# Designing a minibinder against an HTH iclR-type domain-containing protein

The surface that the binder covers on this bacterial HTH iclR-type domain-containing protein is built from helices and their neighbouring loops. It mixes hydrophobic, small polar and charged side chains.

Target sequence: MNNMKGRFLLSSNESFVEGNIYADRSSVILAWLLRIGIDKEKFSLRQVAKETGISLGLVQRVFSILVMHGFLQTEGVRTSKHFCMTKPEALLRSWLEQYSIVKKCKMWTYRSGFTDRDELLKVLKKSNLQSKTVLALHSAVEVHGCKNTNLTTLELYIKSRDVKKGLELLLELEPQERGYEVLLIEPYYKSFLKIEADQHLNSSPVLLTFLDLYHFPLRGLEQAEFMAERIPELKRIYRKG

Starting binder, 64 residues: EISYIDEEEMKFMSEDELENFKKNFKKFLKELTKSQGESEEDFEKLWKEFEKEFEEFLKKREKQ

Here is the predicted structure of the unmutated complex.
Amino acid sequence: MNNMKGRFLLSSNESFVEGNIYADRSSVILAWLLRIGIDKEKFSLRQVAKETGISLGLVQRVFSILVMHGFLQTEGVRTSKHFCMTKPEALLRSWLEQYSIVKKCKMWTYRSGFTDRDELLKVLKKSNLQSKTVLALHSAVEVHGCKNTNLTTLELYIKSRDVKKGLELLLELEPQERGYEVLLIEPYYKSFLKIEADQHLNSSPVLLTFLDLYHFPLRGLEQAEFMAERIPELKRIYRKG
Amino acid sequence: EISYIDEEEMKFMSEDELENFKKNFKKFLKELTKSQGESEEDFEKLWKEFEKEFEEFLKKREKQ
Repeated sequence: MNNMKGRFLLSSNESFVEGNIYADRSSVILAWLLRIGIDKEKFSLRQVAKETGISLGLVQRVFSILVMHGFLQTEGVRTSKHFCMTKPEALLRSWLEQYSIVKKCKMWTYRSGFTDRDELLKVLKKSNLQSKTVLALHSAVEVHGCKNTNLTTLELYIKSRDVKKGLELLLELEPQERGYEVLLIEPYYKSFLKIEADQHLNSSPVLLTFLDLYHFPLRGLEQAEFMAERIPELKRIYRKG
Repeated sequence: EISYIDEEEMKFMSEDELENFKKNFKKFLKELTKSQGESEEDFEKLWKEFEKEFEEFLKKREKQ
């Protein structure tokens, strides 16, 4: 037998064909597993669908892939209704291999018309645009109390291109190719951001902030690993290396 | 009520992938209802709910 038949079968079942478990809606399921499912002895597809608001069909499909790759385990019967997490660190590692904010999100780099970051933030807070943005990257880490750098940059997820234009006028933003004072980001993980955004601080949730920073060129890895050393949610799923 | 279809993620699936999804999901629903001691009529109700949602998704997809 030649390798072409085996290769065809592998391509229909291999992860390079099935990159979709790291897509926007699927990411809500992965976040649930790493934040909530990790503490449960067992859980069902219907429970996950109910708690995440994700369709039962997508939950079933994602779980099938996760079982095939060994991230989830069933009770050992063919029609098992229950699952448990077995490799949370490996799942996070696989996610880091598939997601990079630089590759997946559109970004715009600027300098601002303000010399003082605090004044820039005051102007934003008084505007009707604040509620249409979410703090991201280093700005989100600052809100989570884990900032390990002296960076004075401002990083914002924006909900639409109209918000981008409004911010450009409000904050007197001018495009800048080298470095930035302000970074505007169109999110890839819109569903993850919406469901898990911090209600009190209008900031990207801990797990998404970590995922965004990990491959971010401006001191991202350093900051991500500092978060993982200090925040229990990350510490239990991340190993440096 | 729990929805069965995620339009945003599934709109990029090929026709073969959608057919395979439907087939696998039917098998899953049959096994689920059996394990819970539910009747064939209970399975048929769930399957009809899924089929309605799936057909609406396919119609939307063709208009795009």

Every structure and outcome here is computed, and none is measured. Each variant is made from the running best, initially the starting binder, and compared with it.

## p.Ser3His

Binder Ser3 lies in a loop. Its partners are unknown, because the starting binder cannot be placed reliably on the target. The prediction for p.Ser3His on the target: a probable wash. Placement remains uncertain, and Ser3 stays.

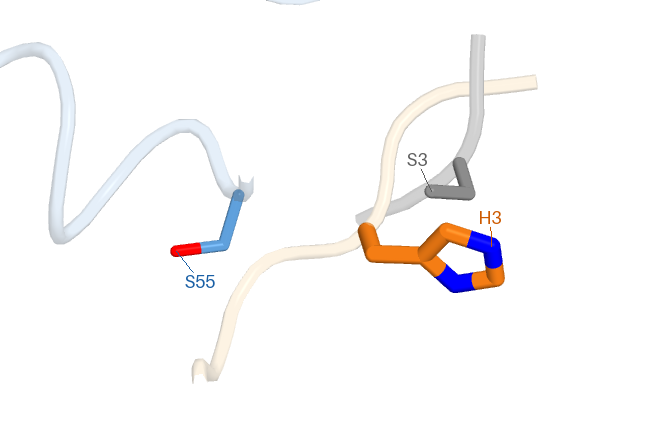
Close-up of p.Ser3His near target Ser55, with the old side chain gray, the new one orange and target residues blue. Dashes in these pictures mark polar contacts in a single prediction; the description keeps to bonds found in a majority of the models.

## p.Phe25Leu

Binder Phe25, in helix 1 and without assignable contacts, trades its ring for a smaller branched side chain. The p.Phe25Leu variant is one to drop, predicted to bind worse. There is no dependable complex to explain why.

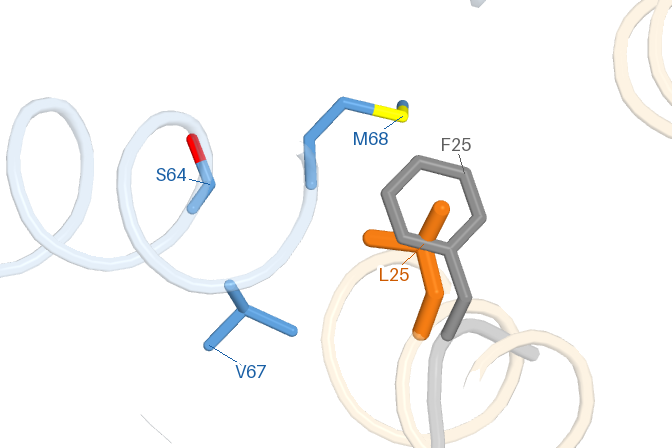
The p.Phe25Leu site, overlaid near target Ser64, Val67 and Met68.

## p.Ser35Ile

Binder Ser35, also in helix 1 with no known partner, becomes larger and hydrophobic. Should p.Ser35Ile be made, recognition of the target is expected to deteriorate. The binding geometry is still unresolved, and serine stays.

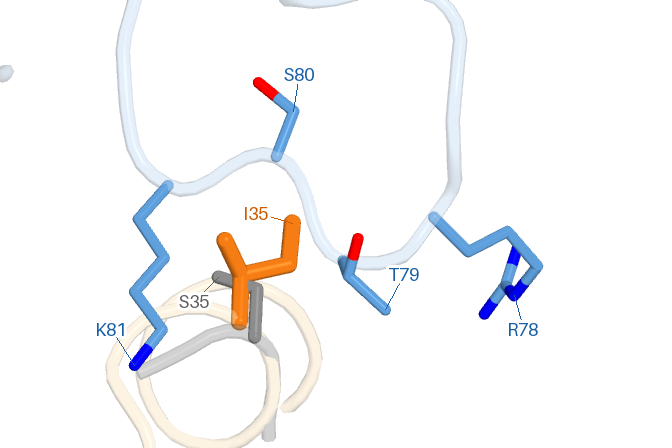
The p.Ser35Ile site, overlaid near target Arg78, Thr79, Ser80 and Lys81.

## p.Asp6Glu

Binder Asp6, a loop residue whose contacts are likewise unknown, gains a methylene group and keeps its charge. Here is the call for p.Asp6Glu: predicted binding is down. The model offers no trustworthy reason, and aspartate is retained.

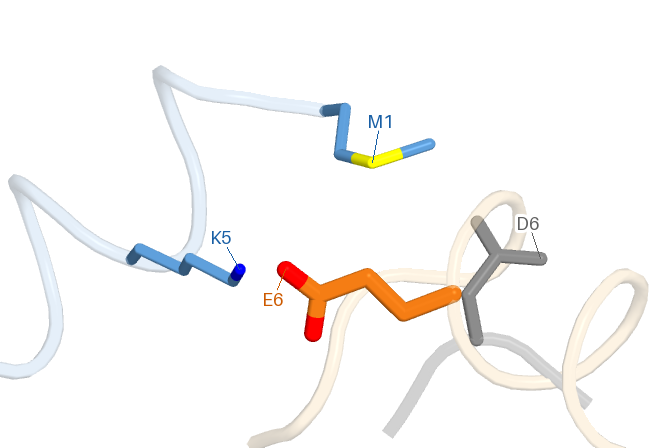
The p.Asp6Glu site, overlaid near target Met1 and Lys5.

## p.Glu9His/p.Phe21Tyr/p.Gln36Arg

These mutations remove an acid from the binder's loop and add a hydroxyl and a positive charge to helix 1. None of the old residues has established contacts. So, this variant versus the running best: it is predicted to bind more weakly. With three changes and no reliable placement, the cause stays open, and all are discarded.

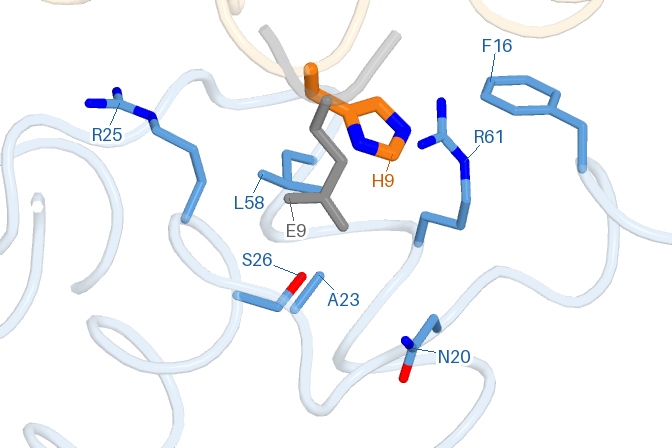
The p.Glu9His site with target residues including Ala23, Arg25, Ser26 and Arg61.

## p.Met13Tyr

Binder Met13, a flexible loop residue with no defined partner, becomes aromatic. By the prediction, p.Met13Tyr is likely an improvement, and it becomes the running best.

The binder now takes a credible position, with its Tyr13 against target Arg7. Aromatic rings pair well with arginine side chains, which may help settle the loop in this design.

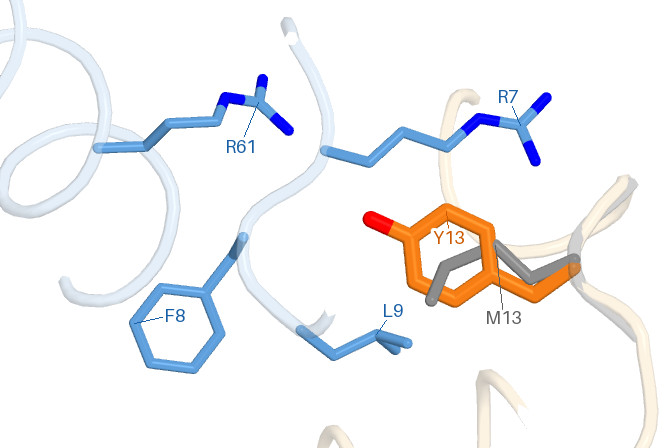
The p.Met13Tyr site, overlaid near target Arg7, Phe8, Leu9 and Arg61.

## p.Glu38Leu

Binder loop residue Glu38 forms a salt bridge with target Arg46. The prediction for p.Glu38Leu on the target: probable impairment, so Glu38 stays.

Leu38 finds no lasting partner, and the binder shifts. Its Asp6 and Glu9 gain contacts, but Glu9 loses target Arg61, Ser3 leaves target Ser55, and Tyr13 leaves target Arg7. Leucine cannot pair with a positive charge, so the mutation plausibly removes an anchor.

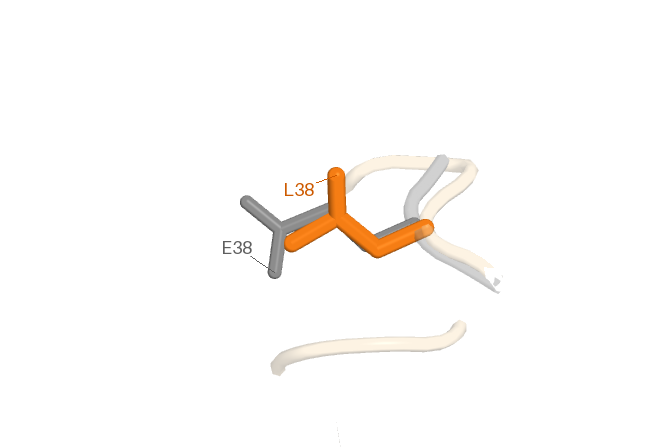
The overlaid p.Glu38Leu site, with no target residue near enough to draw.

## p.Ser3Ala/p.Asn20Ala/p.Leu46Ala

Binder Ser3 rests on target Ser55 and shares a backbone hydrogen bond with target Leu56. Binder Asn20, in helix 1, has no regular partner, while Leu46, in helix 2, grazes target Arg46. The triple-alanine variant is a drop, modelled to bind worse.

Ala3 keeps both contacts, so neither needs the serine hydroxyl. The binder shifts, however, gaining a backbone hydrogen bond from Asp6 to target Ser55 while losing packing against target Arg7, Phe8 and Arg46. No single mutation can be blamed.

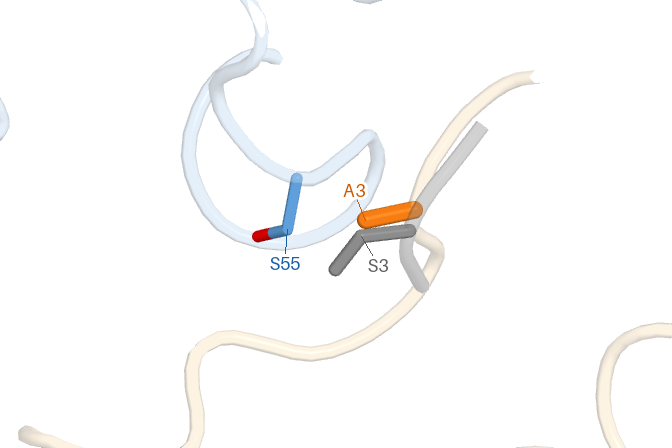
The p.Ser3Ala site beside target Ser55.

## p.Glu9Asp

Binder Glu9 reaches from its loop to form a salt bridge with target Arg61. Should p.Glu9Asp be made, recognition is predicted to deteriorate sharply, so it is not kept. The binder no longer has a dependable position. Since the charge is unchanged, the shorter reach is a likely cause.

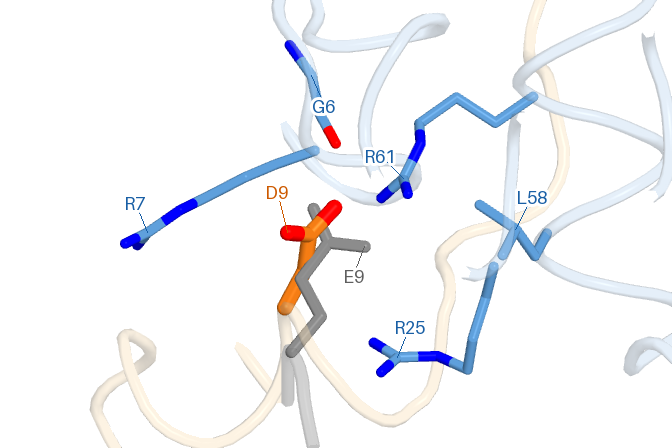
The p.Glu9Asp site, overlaid near target residues including Arg25, Leu58 and Arg61.

## p.Leu18Phe

Binder Leu18, in helix 1, makes no sustained contact with the target. Here is the call for p.Leu18Phe: computed binding is far down, and leucine stays. Placement becomes uncertain again. The ring might disturb the binder's own packing, but the interface contacts do not explain the loss.

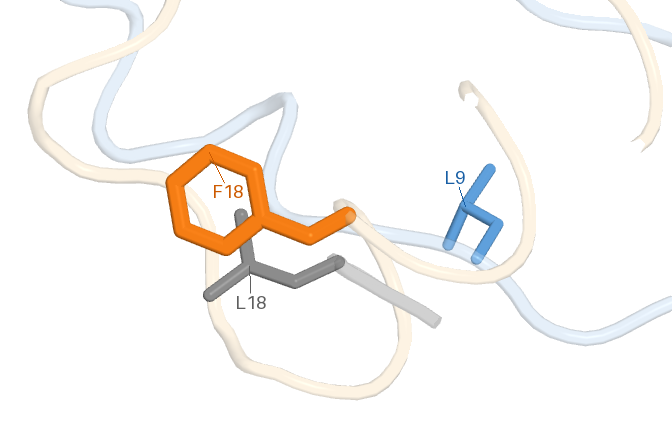
The p.Leu18Phe site near target Leu9.

## p.Gln36Glu

Binder Gln36, in helix 1, only brushes target Arg46, Thr79 and Lys81. So, p.Gln36Glu versus the running best: the variant is predicted to bind far more tightly, and it is carried forward.

Glu36 forms a salt bridge with target Arg46. Glutamate has nearly the shape of glutamine, so the added charge is the likely source of the gain. Elsewhere, binder Phe25 settles on target Gly57, while packing against target Arg7 and Phe8 disappears.

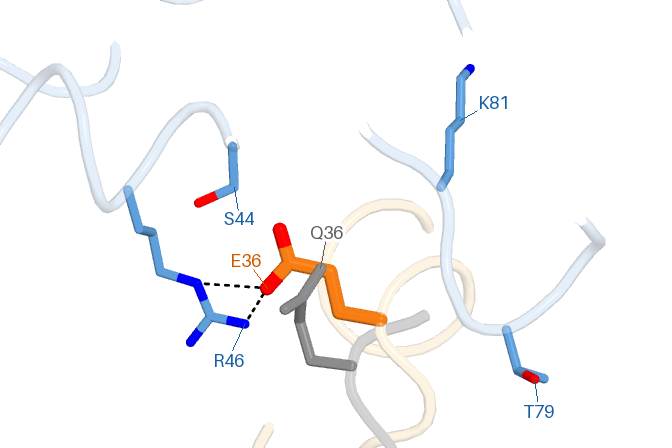
The p.Gln36Glu site with target Ser44, Arg46, Thr79 and Lys81.

## p.Glu9Asp with Glu36 present

In the new running best, binder Glu9 still pairs with target Arg61. In the model, p.Glu9Asp is likely a setback, and glutamate stays.

This time Asp9 holds the salt bridge, but binder Ser35 loses its backbone hydrogen bond with target Lys81. Perhaps the shorter acid reaches its partner only at a cost to the fit elsewhere.

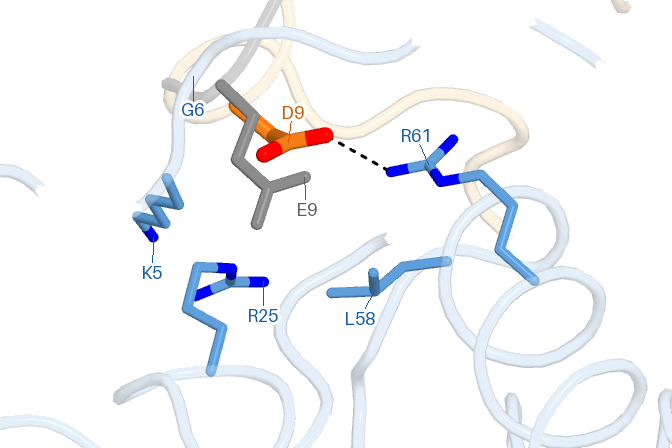
The p.Glu9Asp site with target Lys5, Gly6, Arg25, Leu58 and Arg61.

## p.Glu17Ile/p.Phe25Ile/p.Leu46Asn

In the binder's helices, Glu17 skims target Val17, Phe25 lies against target Gly57, and Leu46 lightly meets target Arg46. The prediction for these mutations on the target: probable severe impairment, so none is kept.

The complex can no longer be modelled reliably. Losing the Phe25 ring would fit the earlier leucine result, but the lost acid or the polar residue in helix 2 could also be responsible.

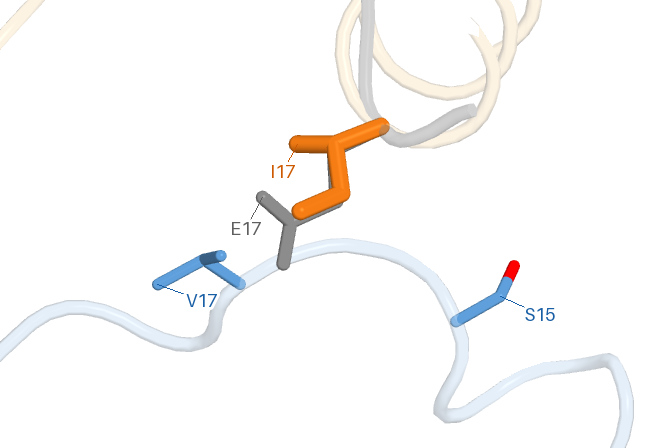
The p.Glu17Ile site, overlaid near target Ser15 and Val17.

## p.Glu51Leu

Binder Glu51 sits in helix 2 without a consistent target partner. The p.Glu51Leu variant is one to drop, expected to bind worse. Leu51 does not engage the target either, so the contacts leave this result unexplained.

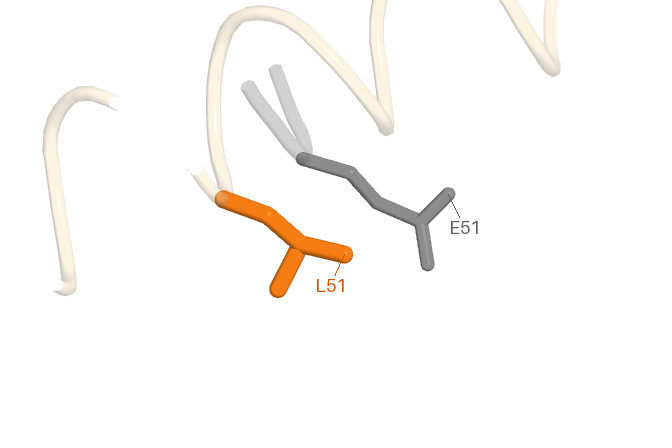
The p.Glu51Leu site, with no target residue near enough to draw.

## p.Tyr4Phe/p.Tyr13Glu/p.Lys34Glu

Binder loop residue Tyr4 leans on target Leu56 and shares a backbone hydrogen bond with target Gly57. Binder Tyr13 now rests on target Val17, and Lys34, in helix 1, grazes target Arg78 and Thr79. Should these mutations be made, recognition is predicted to improve, and all three are carried forward.

Phe4 keeps the backbone bond but not the packing, Glu13 still meets target Val17, and Glu34 has no stable partner. The binder shifts: its Glu9 gives up target Arg61 to lie against Ala23 and hydrogen-bond to the backbone of Asp24 and Arg25. Binder Ser35 loses its backbone bonds to target Ser80 and Lys81. Extra negative charge may suit this arginine-rich surface, but no mutation is tested alone.

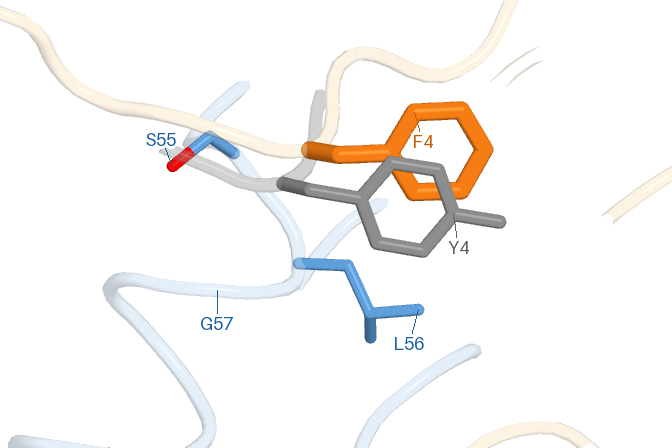
The p.Tyr4Phe site with target Ser55, Leu56 and Gly57.

## The design with p.Tyr4Phe/p.Met13Glu/p.Lys34Glu/p.Gln36Glu

The overall best carries these four changes from the start. It is predicted to bind far better than the starting binder, and its interface is modelled with confidence.

Final sequence: EISFIDEEEMKFESEDELENFKKNFKKFLKELTESEGESEEDFEKLWKEFEKEFEEFLKKREKQ

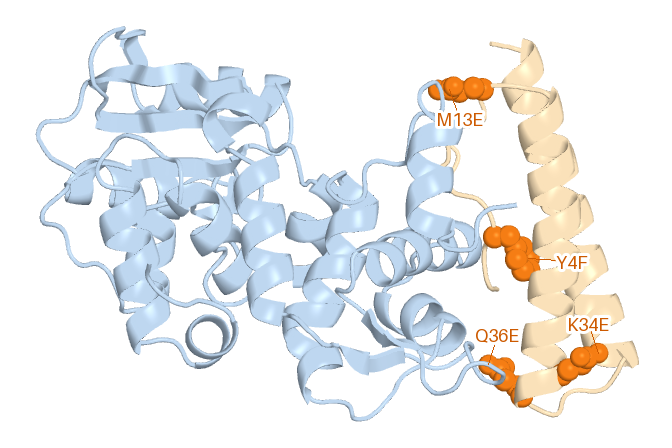
The whole final complex, with the target pale blue, the binder pale orange and side chains that differ from the start as orange spheres.

## What this target wants from a binder

The predictions favor acids placed beside the target's arginines. Binder Glu36 and Glu38 both pair with target Arg46, and single mutations support each. Binder Asp6 and Glu8 pair with target Arg25. At binder position 9, glutamate is favored over aspartate, and it ends up hydrogen-bonded to the target backbone from Asp24 to Ser26.

They also favor hydrophobic cover between these charged sites. Binder Ile2, Met10, Phe25 and Phe28 together cover target Leu56, Gly57 and Leu58, while binder Phe12 and Leu32 lie against target Arg61 and Arg46, respectively. Of these binder positions, only 25 is varied, and phenylalanine fares best. Binder positions 3 and 4 bond to the target through their backbones, and position 13 reaches target Val17 as either tyrosine or glutamate.

The predictions argue against removing the acids facing target Arg46, changing the length of binder Asp6 or Glu9, shrinking Phe25, or putting isoleucine at position 35, although some of this evidence comes from designs of uncertain placement. They also favor keeping binder Leu18 and Glu51, where substitutions lower predicted binding even though neither residue steadily touches the target.